# Pairing a strand and covering a helix: a minibinder for GH3.6

How does a small protein hold on to a surface that is part grease, part charge and part bare backbone? That was the problem posed by this site on the putative indole-3-acetic acid-amido synthetase GH3.6, where a helical face mixing hydrophobic and charged side chains lay beside the edge of a strand. Every complex we will discuss was modelled, and every outcome was predicted from those models rather than measured.

Here is the target: MNETDAAGKETVDISGVEVGKMYEVIVTTYRGFYRYHLGDIVRVVGFYNLSPQVEYVMKAPKGPNEIITEKDLMSAIHKFQLDLGNAMEMEITEFASFVDVDLSPKQLKVFVEVGEGCLSLMQEKIEESVVVLRRFCSSLEDGLGGIYRVQRDRGESGPLLLYVVKPGSFDRLSQVAIRNGAPPSQYKPPKIIRNREIAGFLEGSALVTIV

And here is the 94-residue starting binder: GLDIVIRRVDLNLKTGKAKSEELKKAKEPLDKNGKLTINGLIEIAKKLLSEYKKDYSLFIFRFPSKDPKKSRYLAYAIDKDDKIYSAIIDYKKN

Predicted starting complex, target first:
Amino acid sequence: MNETDAAGKETVDISGVEVGKMYEVIVTTYRGFYRYHLGDIVRVVGFYNLSPQVEYVMKAPKGPNEIITEKDLMSAIHKFQLDLGNAMEMEITEFASFVDVDLSPKQLKVFVEVGEGCLSLMQEKIEESVVVLRRFCSSLEDGLGGIYRVQRDRGESGPLLLYVVKPGSFDRLSQVAIRNGAPPSQYKPPKIIRNREIAGFLEGSALVTIV
Amino acid sequence: GLDIVIRRVDLNLKTGKAKSEELKKAKEPLDKNGKLTINGLIEIAKKLLSEYKKDYSLFIFRFPSKDPKKSRYLAYAIDKDDKIYSAIIDYKKN
């Protein structure tokens, strides 16, 4: 925290930290931070004399794509499915995510496929669906985990982008992968997508996009 | 050819009544195949809502049909106070 790295990233001296804010530990040889490792994210919770008191929050992600885990995605989607099933009789059949680092700030894209017929019900009561979906999407975003929350709080990630893709989209994606040489018996679409072309396919298949 | 007609619709959710205003005809934003893209619809909706609060959630609905005249593209914005604004973006044959 007390020096600028070679990449010219902005740093804050230890005397300039503010209560309630989170900081990545850049230099571990500064005397006030010897209990923490390089790359830890900590939150300032107060001062003892002029020394900041901090609490451990998490390891910094190793790259811009590491803001969500499959476990946290599955947990958040499970909650979202329960909400949809109870209120709208909608079933999520497939899901995936993609971190779009070409956006500024970067944003997490979540793709969900719903069962056939769900979209026609939504179409009949579209305004009521908007009100309900806004609440469920907020709840989904709140459940995406600590790494994601930290980055949202620091402005490093923008709001969740949610895409409801047309039925059959993930099956079509699998068929394209098989045509391109993936073994049919072994192919399973990743829940955490790293390939922009795959994410672009799903984005183009969206019938509902929530920004 | 087909022109894109952009209309702003103010919808009263309690009564279901709507008022609409045709803003302009546009050929943007289309992909290589002449179809409206999700990103293009988002940009159109944001321009239509630029005078409102910036902390809204935006819902883009695409209901394409084999008959382009029956395709529906809708934008709904809901702010933190549950106030809703909407826009309908239609194809219109010229």

The binder's third strand paired with the target's strand, with L58, I60 and R62 making backbone hydrogen bonds to target V211, T209 and L207. Binder F59, F61, F63, Y76 and I78 covered the helical face, and binder D82 formed a salt bridge with target R134.

Each mutant was built on and compared with the best design so far, which I'll call the template. All substitutions were in the binder, and residues numbered above 100 belong to the target.

## F59→Y, R72→K and Y76→E

We begin with F59→Y, R72→K and Y76→E, which together scored far below the template. F59 had nestled among target V130, L133, R134 and I210, Y76 had hydrogen-bonded to E127, and R72 had only grazed Q123. The mutant could not be placed reliably. A buried hydroxyl or a carboxylate facing E127 may have been costly.

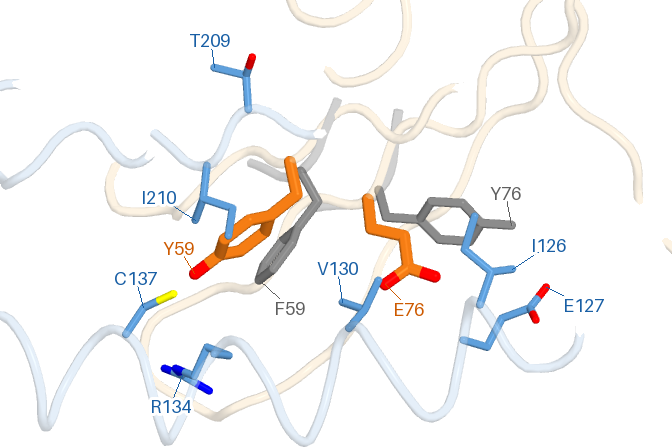
F59→Y and Y76→E are overlaid on the template's pose near target E127, V130 and I210, with old side chains gray, new ones orange and target residues blue. The close-ups each come from a single predicted structure, whose polar contacts are dashed; the text goes by what most predictions agree on, which may be fewer bonds.

## L58→Q

On its own, L58→Q was predicted to bind much more weakly. The leucine had rested against target V211 within the strand pairing. Glutamine has the same backbone groups, yet no dependable binding mode emerged, so its polar side chain perhaps suited that valine poorly.

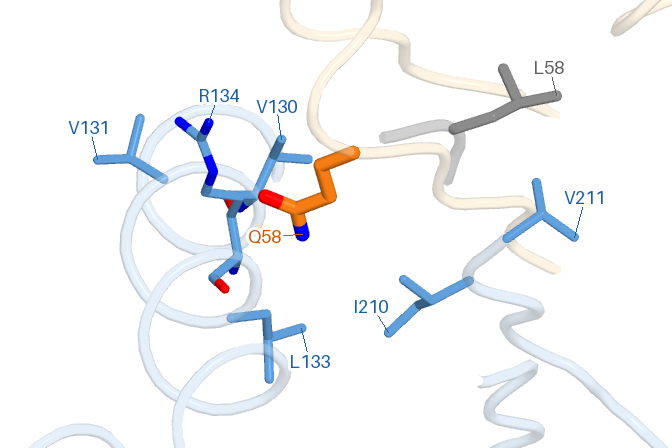
L58→Q is superimposed on the template's pose near target I210 and V211.

## F59→M, F61→H and F63→D

Combining F59→M, F61→H and F63→D was computed to be highly unfavorable. These phenylalanines, on the third strand and the following loop, had covered a patch including target I126, V130, L133 and V208. The new geometry was uncertain, but smaller or more polar groups presumably made a poorer cover.

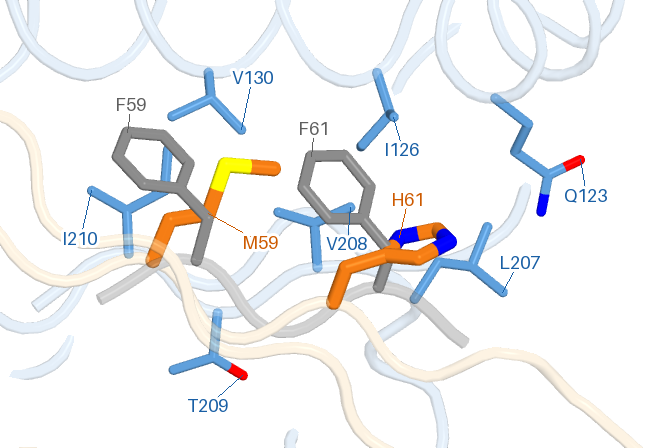
F59→M and F61→H appear with target I126, V130, V208 and I210.

## I38→L, F61→Y and F63→Y

The mutant carrying I38→L, F61→Y and F63→Y underperformed badly in silico. I38, on the binder's first helix, had touched target A206 and T209, while both rings met I126. An isomer and two hydroxyls sound modest, but the model no longer settled on a pose, which suggests a snug fit somewhere among these positions.

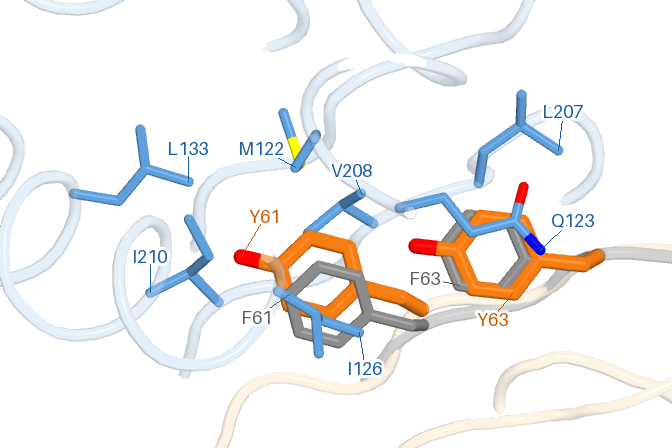
F61→Y and F63→Y are laid onto the template's pose beside target Q123, I126 and V208.

## L58→V, F63→L and I84→A

With L58→V, F63→L and I84→A, the design scored below the template. L58 had contacted target V211, F63 had met Q123 and I126, and I84, on the fifth strand, had brushed V131. All three side chains shrank, so lost hydrophobic coverage was plausible, though the new contacts could not be established.

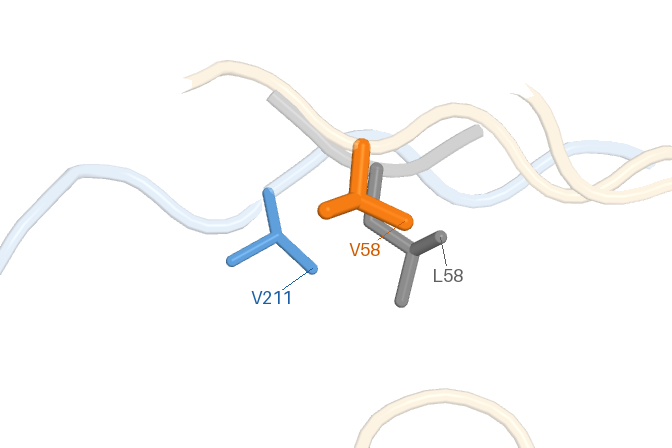
L58→V is shown beside target V211.

## L58→W

The single substitution L58→W was predicted to destabilize the complex severely. Leucine's contact with target V211 gave way to an ill-defined arrangement. Being hydrophobic was apparently not enough here, and the indole may have been too bulky.

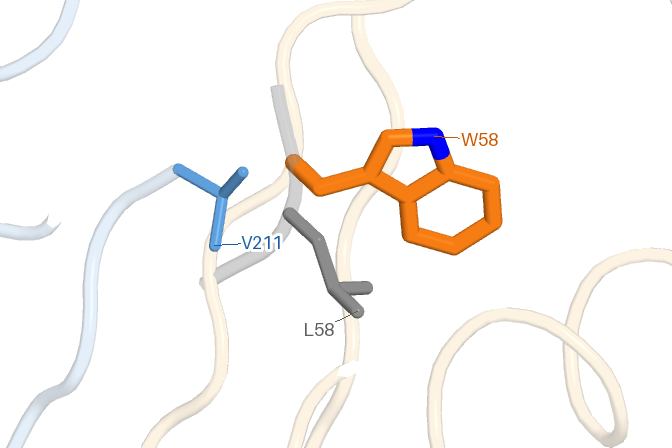
L58→W is drawn with target V211.

## L11→H, L13→Y and F61→Y

Next, L11→H, L13→Y and F61→Y scored far below the template. L11, on the first strand, had leaned on target E127, and loop residue L13 had skimmed E127 and V131. No trustworthy pose remained. One suspect was the hydroxyl at 61, since phenylalanine's partners, I126, V130 and V208, were all nonpolar.

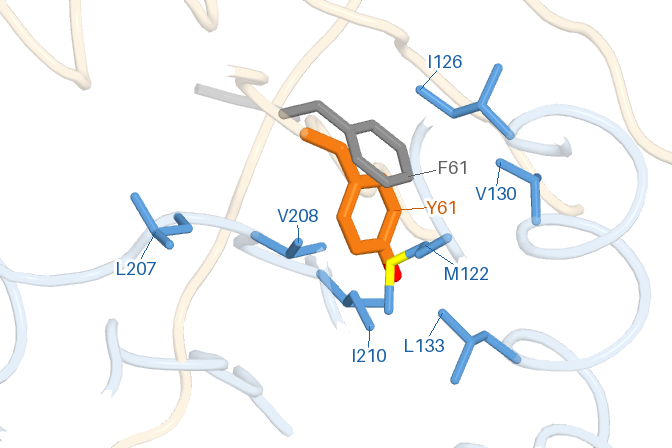
F61→Y is overlaid on the template's pose among target I126, V130 and V208.

## L11→M, I38→V and F61→Y

Much weaker binding was predicted for L11→M, I38→V and F61→Y. The old contacts, including target E127, T209 and V208, had no reliable counterparts. Every mutant containing F61→Y fared badly, but that substitution never appeared alone, so the case against it stayed circumstantial.

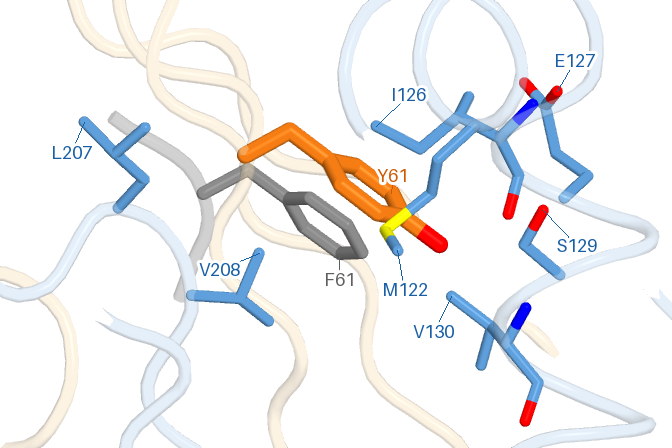
F61→Y is superimposed on the template's pose near target M122, I126, V130 and V208.

## L13→Y, I38→N and Y76→D

The set L13→Y, I38→N and Y76→D was computed to be strongly unfavorable. L13 had been peripheral, but I38 had lain against target A206 and T209, and Y76, on the fourth strand, against I126, E127 and V130. With the placement unresolved, we can only infer that lost packing or repulsion from E127 contributed.

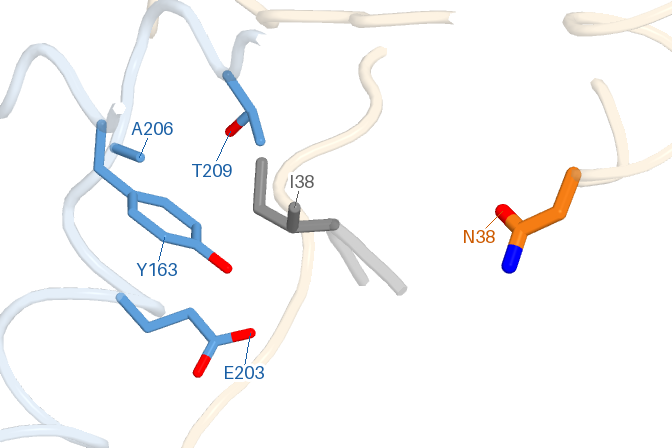
I38→N is laid onto the template's pose beside target A206 and T209.

## L58→V, R62→M and K80→A

Together, L58→V, R62→M and K80→A underperformed the template in silico. V58 and M62 kept their backbone bonds to target V211 and L207. However, valine gave up the packing on V211, and methionine could not reproduce arginine's hydrogen bonds to the backbone of G204 and A206. A faint contact between K80 and R134 also vanished, while binder L11 gained E128. The pairing thus survived with less side-chain support.

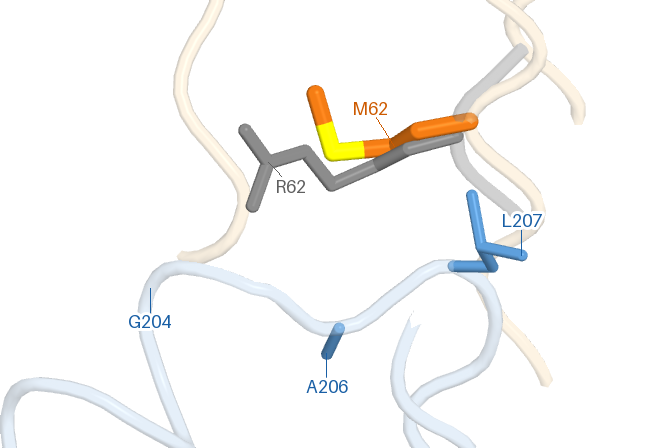
R62→M appears with target G204, A206 and L207.

## L58→V, Y76→Q and K80→G

A large destabilization was predicted for L58→V, Y76→Q and K80→G. Y76 had offered both a ring to target I126 and V130 and a hydrogen bond to E127. This mutant lacked a clear pose, whereas the previous one, also altered at 58 and 80, had kept one. That hinted at the lost ring, although glycine could also have loosened the loop.

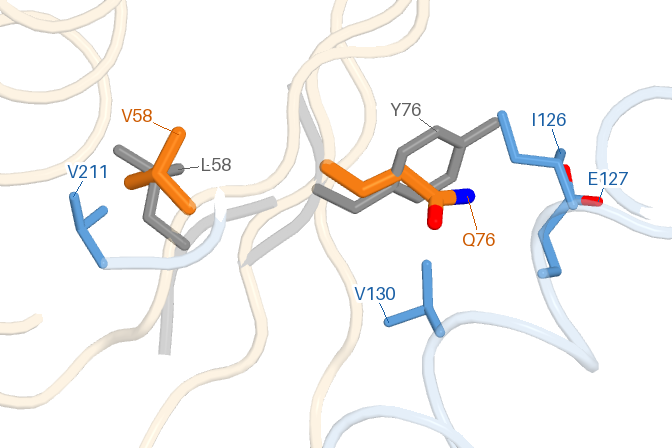
Y76→Q and L58→V are overlaid on the template's pose with target I126, E127, V130 and V211.

## L58→T

By itself, L58→T scored far below the template. Threonine is shorter and more polar than the leucine that had met target V211, and its contacts could not be assigned. Its usual liking for strands was evidently not sufficient.

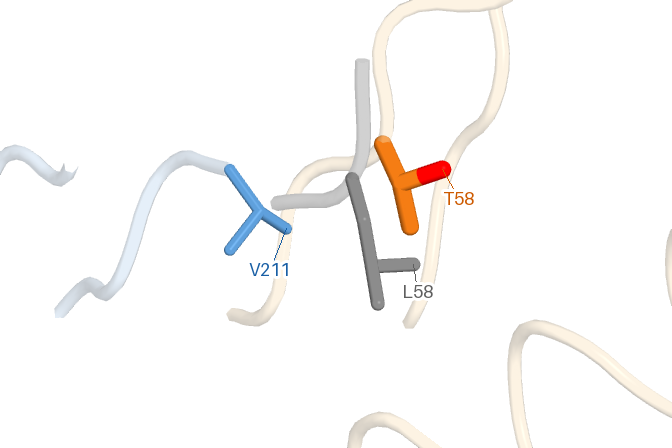
L58→T is shown next to target V211.

## N39→K

The N39→K mutant scored about level with the template and was not kept. On the first helix, asparagine had just reached target E203, and lysine made no lasting contact. A nearby opposite charge did not guarantee a salt bridge.

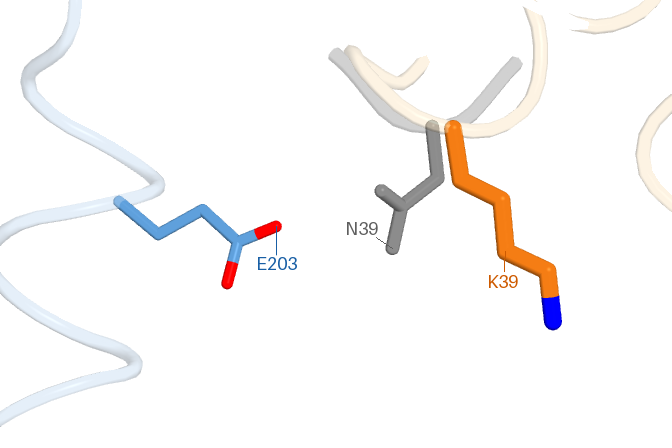
N39→K is drawn with target E203.

## S57→M

The substitution S57→M was predicted to bind much more tightly, and this mutant became the template. Serine, on the third strand, had scarcely reached target R134 and V211. Methionine lay against R134, C137 and I210, and its long, flexible side chain probably filled space between the target's helix and strand. Elsewhere, binder V9 and A18 picked up E127, and L11 picked up E128.

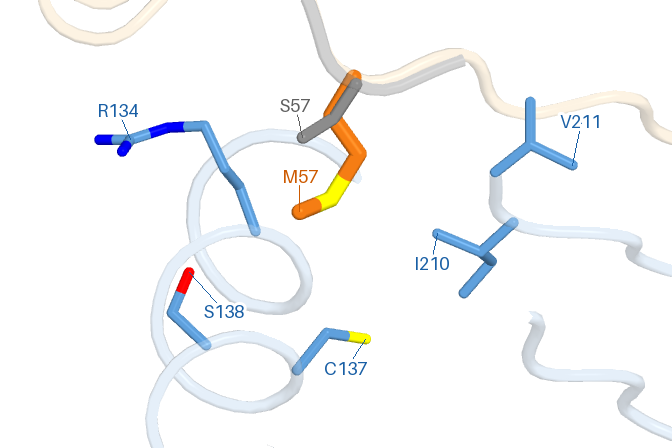
S57→M appears among target R134, C137, I210 and V211.

## L11→F, Y56→F and R62→M

Adding L11→F, Y56→F and R62→M was computed to be very unfavorable. F11 kept target E127 and E128 and added V131, binder I84 gained E127, and loop position 56 still only brushed V211. M62 retained its backbone bond to L207 but lost those from the arginine side chain to G204 and A206, the most visible cost.

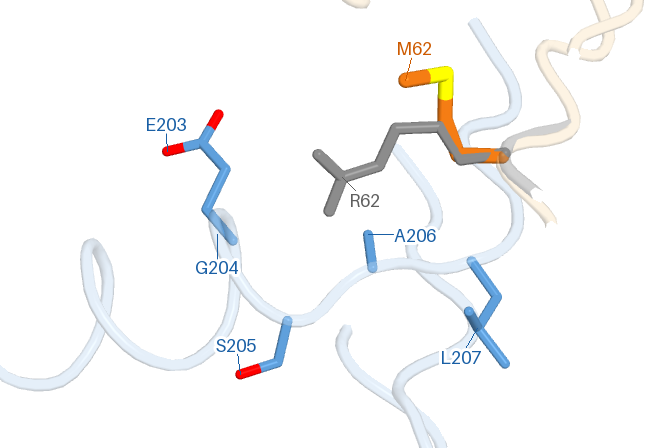
R62→M is shown beside target G204, S205, A206 and L207.

## L11→F, K53→I and Y56→F

The combination L11→F, K53→I and Y56→F outperformed the template in silico, and all three were carried forward. F11 again extended to target V131, plausibly adding hydrophobic coverage. F56 stayed marginal, and loop position 53 had no persistent contact before or after. Binder I42 took over from L58 in packing against V211. Unlike the previous mutant, this one kept R62 and carried I53, so either difference could explain the reversal.

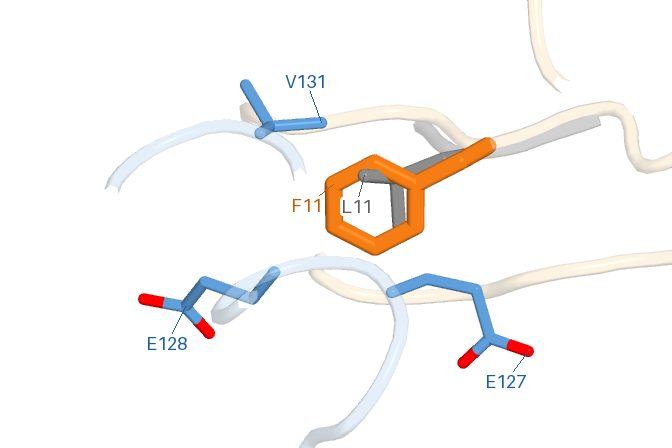
L11→F is drawn with target E127, E128 and V131.

## K35→E, R62→M and K93→G

Predicted binding was essentially unchanged by K35→E, R62→M and K93→G, so the template stayed. Loop positions 35 and 93 made no steady contact in either form. In this template, R62's side chain bonded to target A206 but no longer to G204. Methionine lost that bond, kept the strand pairing and packed against L207. Perhaps there was less to lose this time, and the new packing compensated.

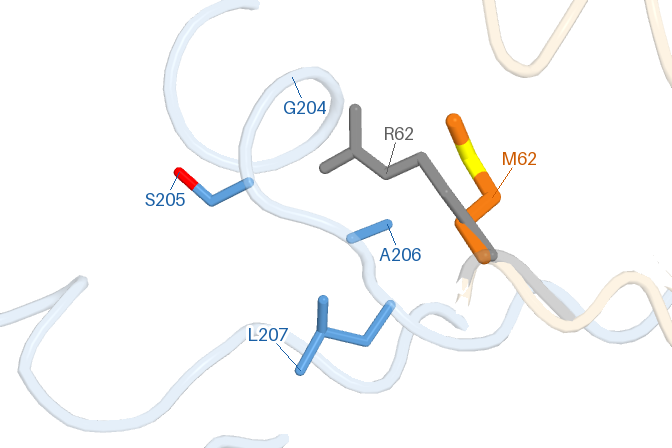
R62→M appears alongside target G204, A206 and L207.

## S57→M, L11→F, K53→I and Y56→F together

The best design carried these four substitutions and scored far above the start, with a confidently modelled interface.

Its sequence was: GLDIVIRRVDFNLKTGKAKSEELKKAKEPLDKNGKLTINGLIEIAKKLLSEYIKDFMLFIFRFPSKDPKKSRYLAYAIDKDDKIYSAIIDYKKN

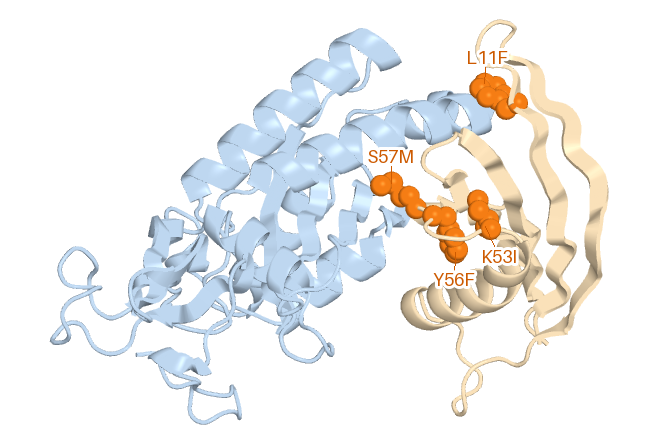
The whole final complex is shown with the target pale blue, the binder pale orange and side chains that differ from the start as orange spheres.

So what did this target want from a binder? The predictions favored a strand paired through binder positions 58, 60 and 62, with phenylalanines at 59, 61 and 63 over the hydrophobic face. They favored tyrosine at 76, combining packing with a hydrogen bond to target E127. The clearest gain came from a long, nonpolar methionine at 57, while phenylalanine at 11 belonged to a favorable combination but was never isolated. Binder I78, D79 and D82 engaged target R134, though none was varied.

The predictions disfavored replacing binder L58 with polar or very bulky residues. Combinations that put polar groups on the phenylalanine positions, placed an acid at 76 or replaced I38 also fared poorly. Arginine was the safer choice at 62, where methionine was tolerated in only one setting. Overall, the models favored preserving the paired strand and its aromatic cover while extending hydrophobic contact at the edge.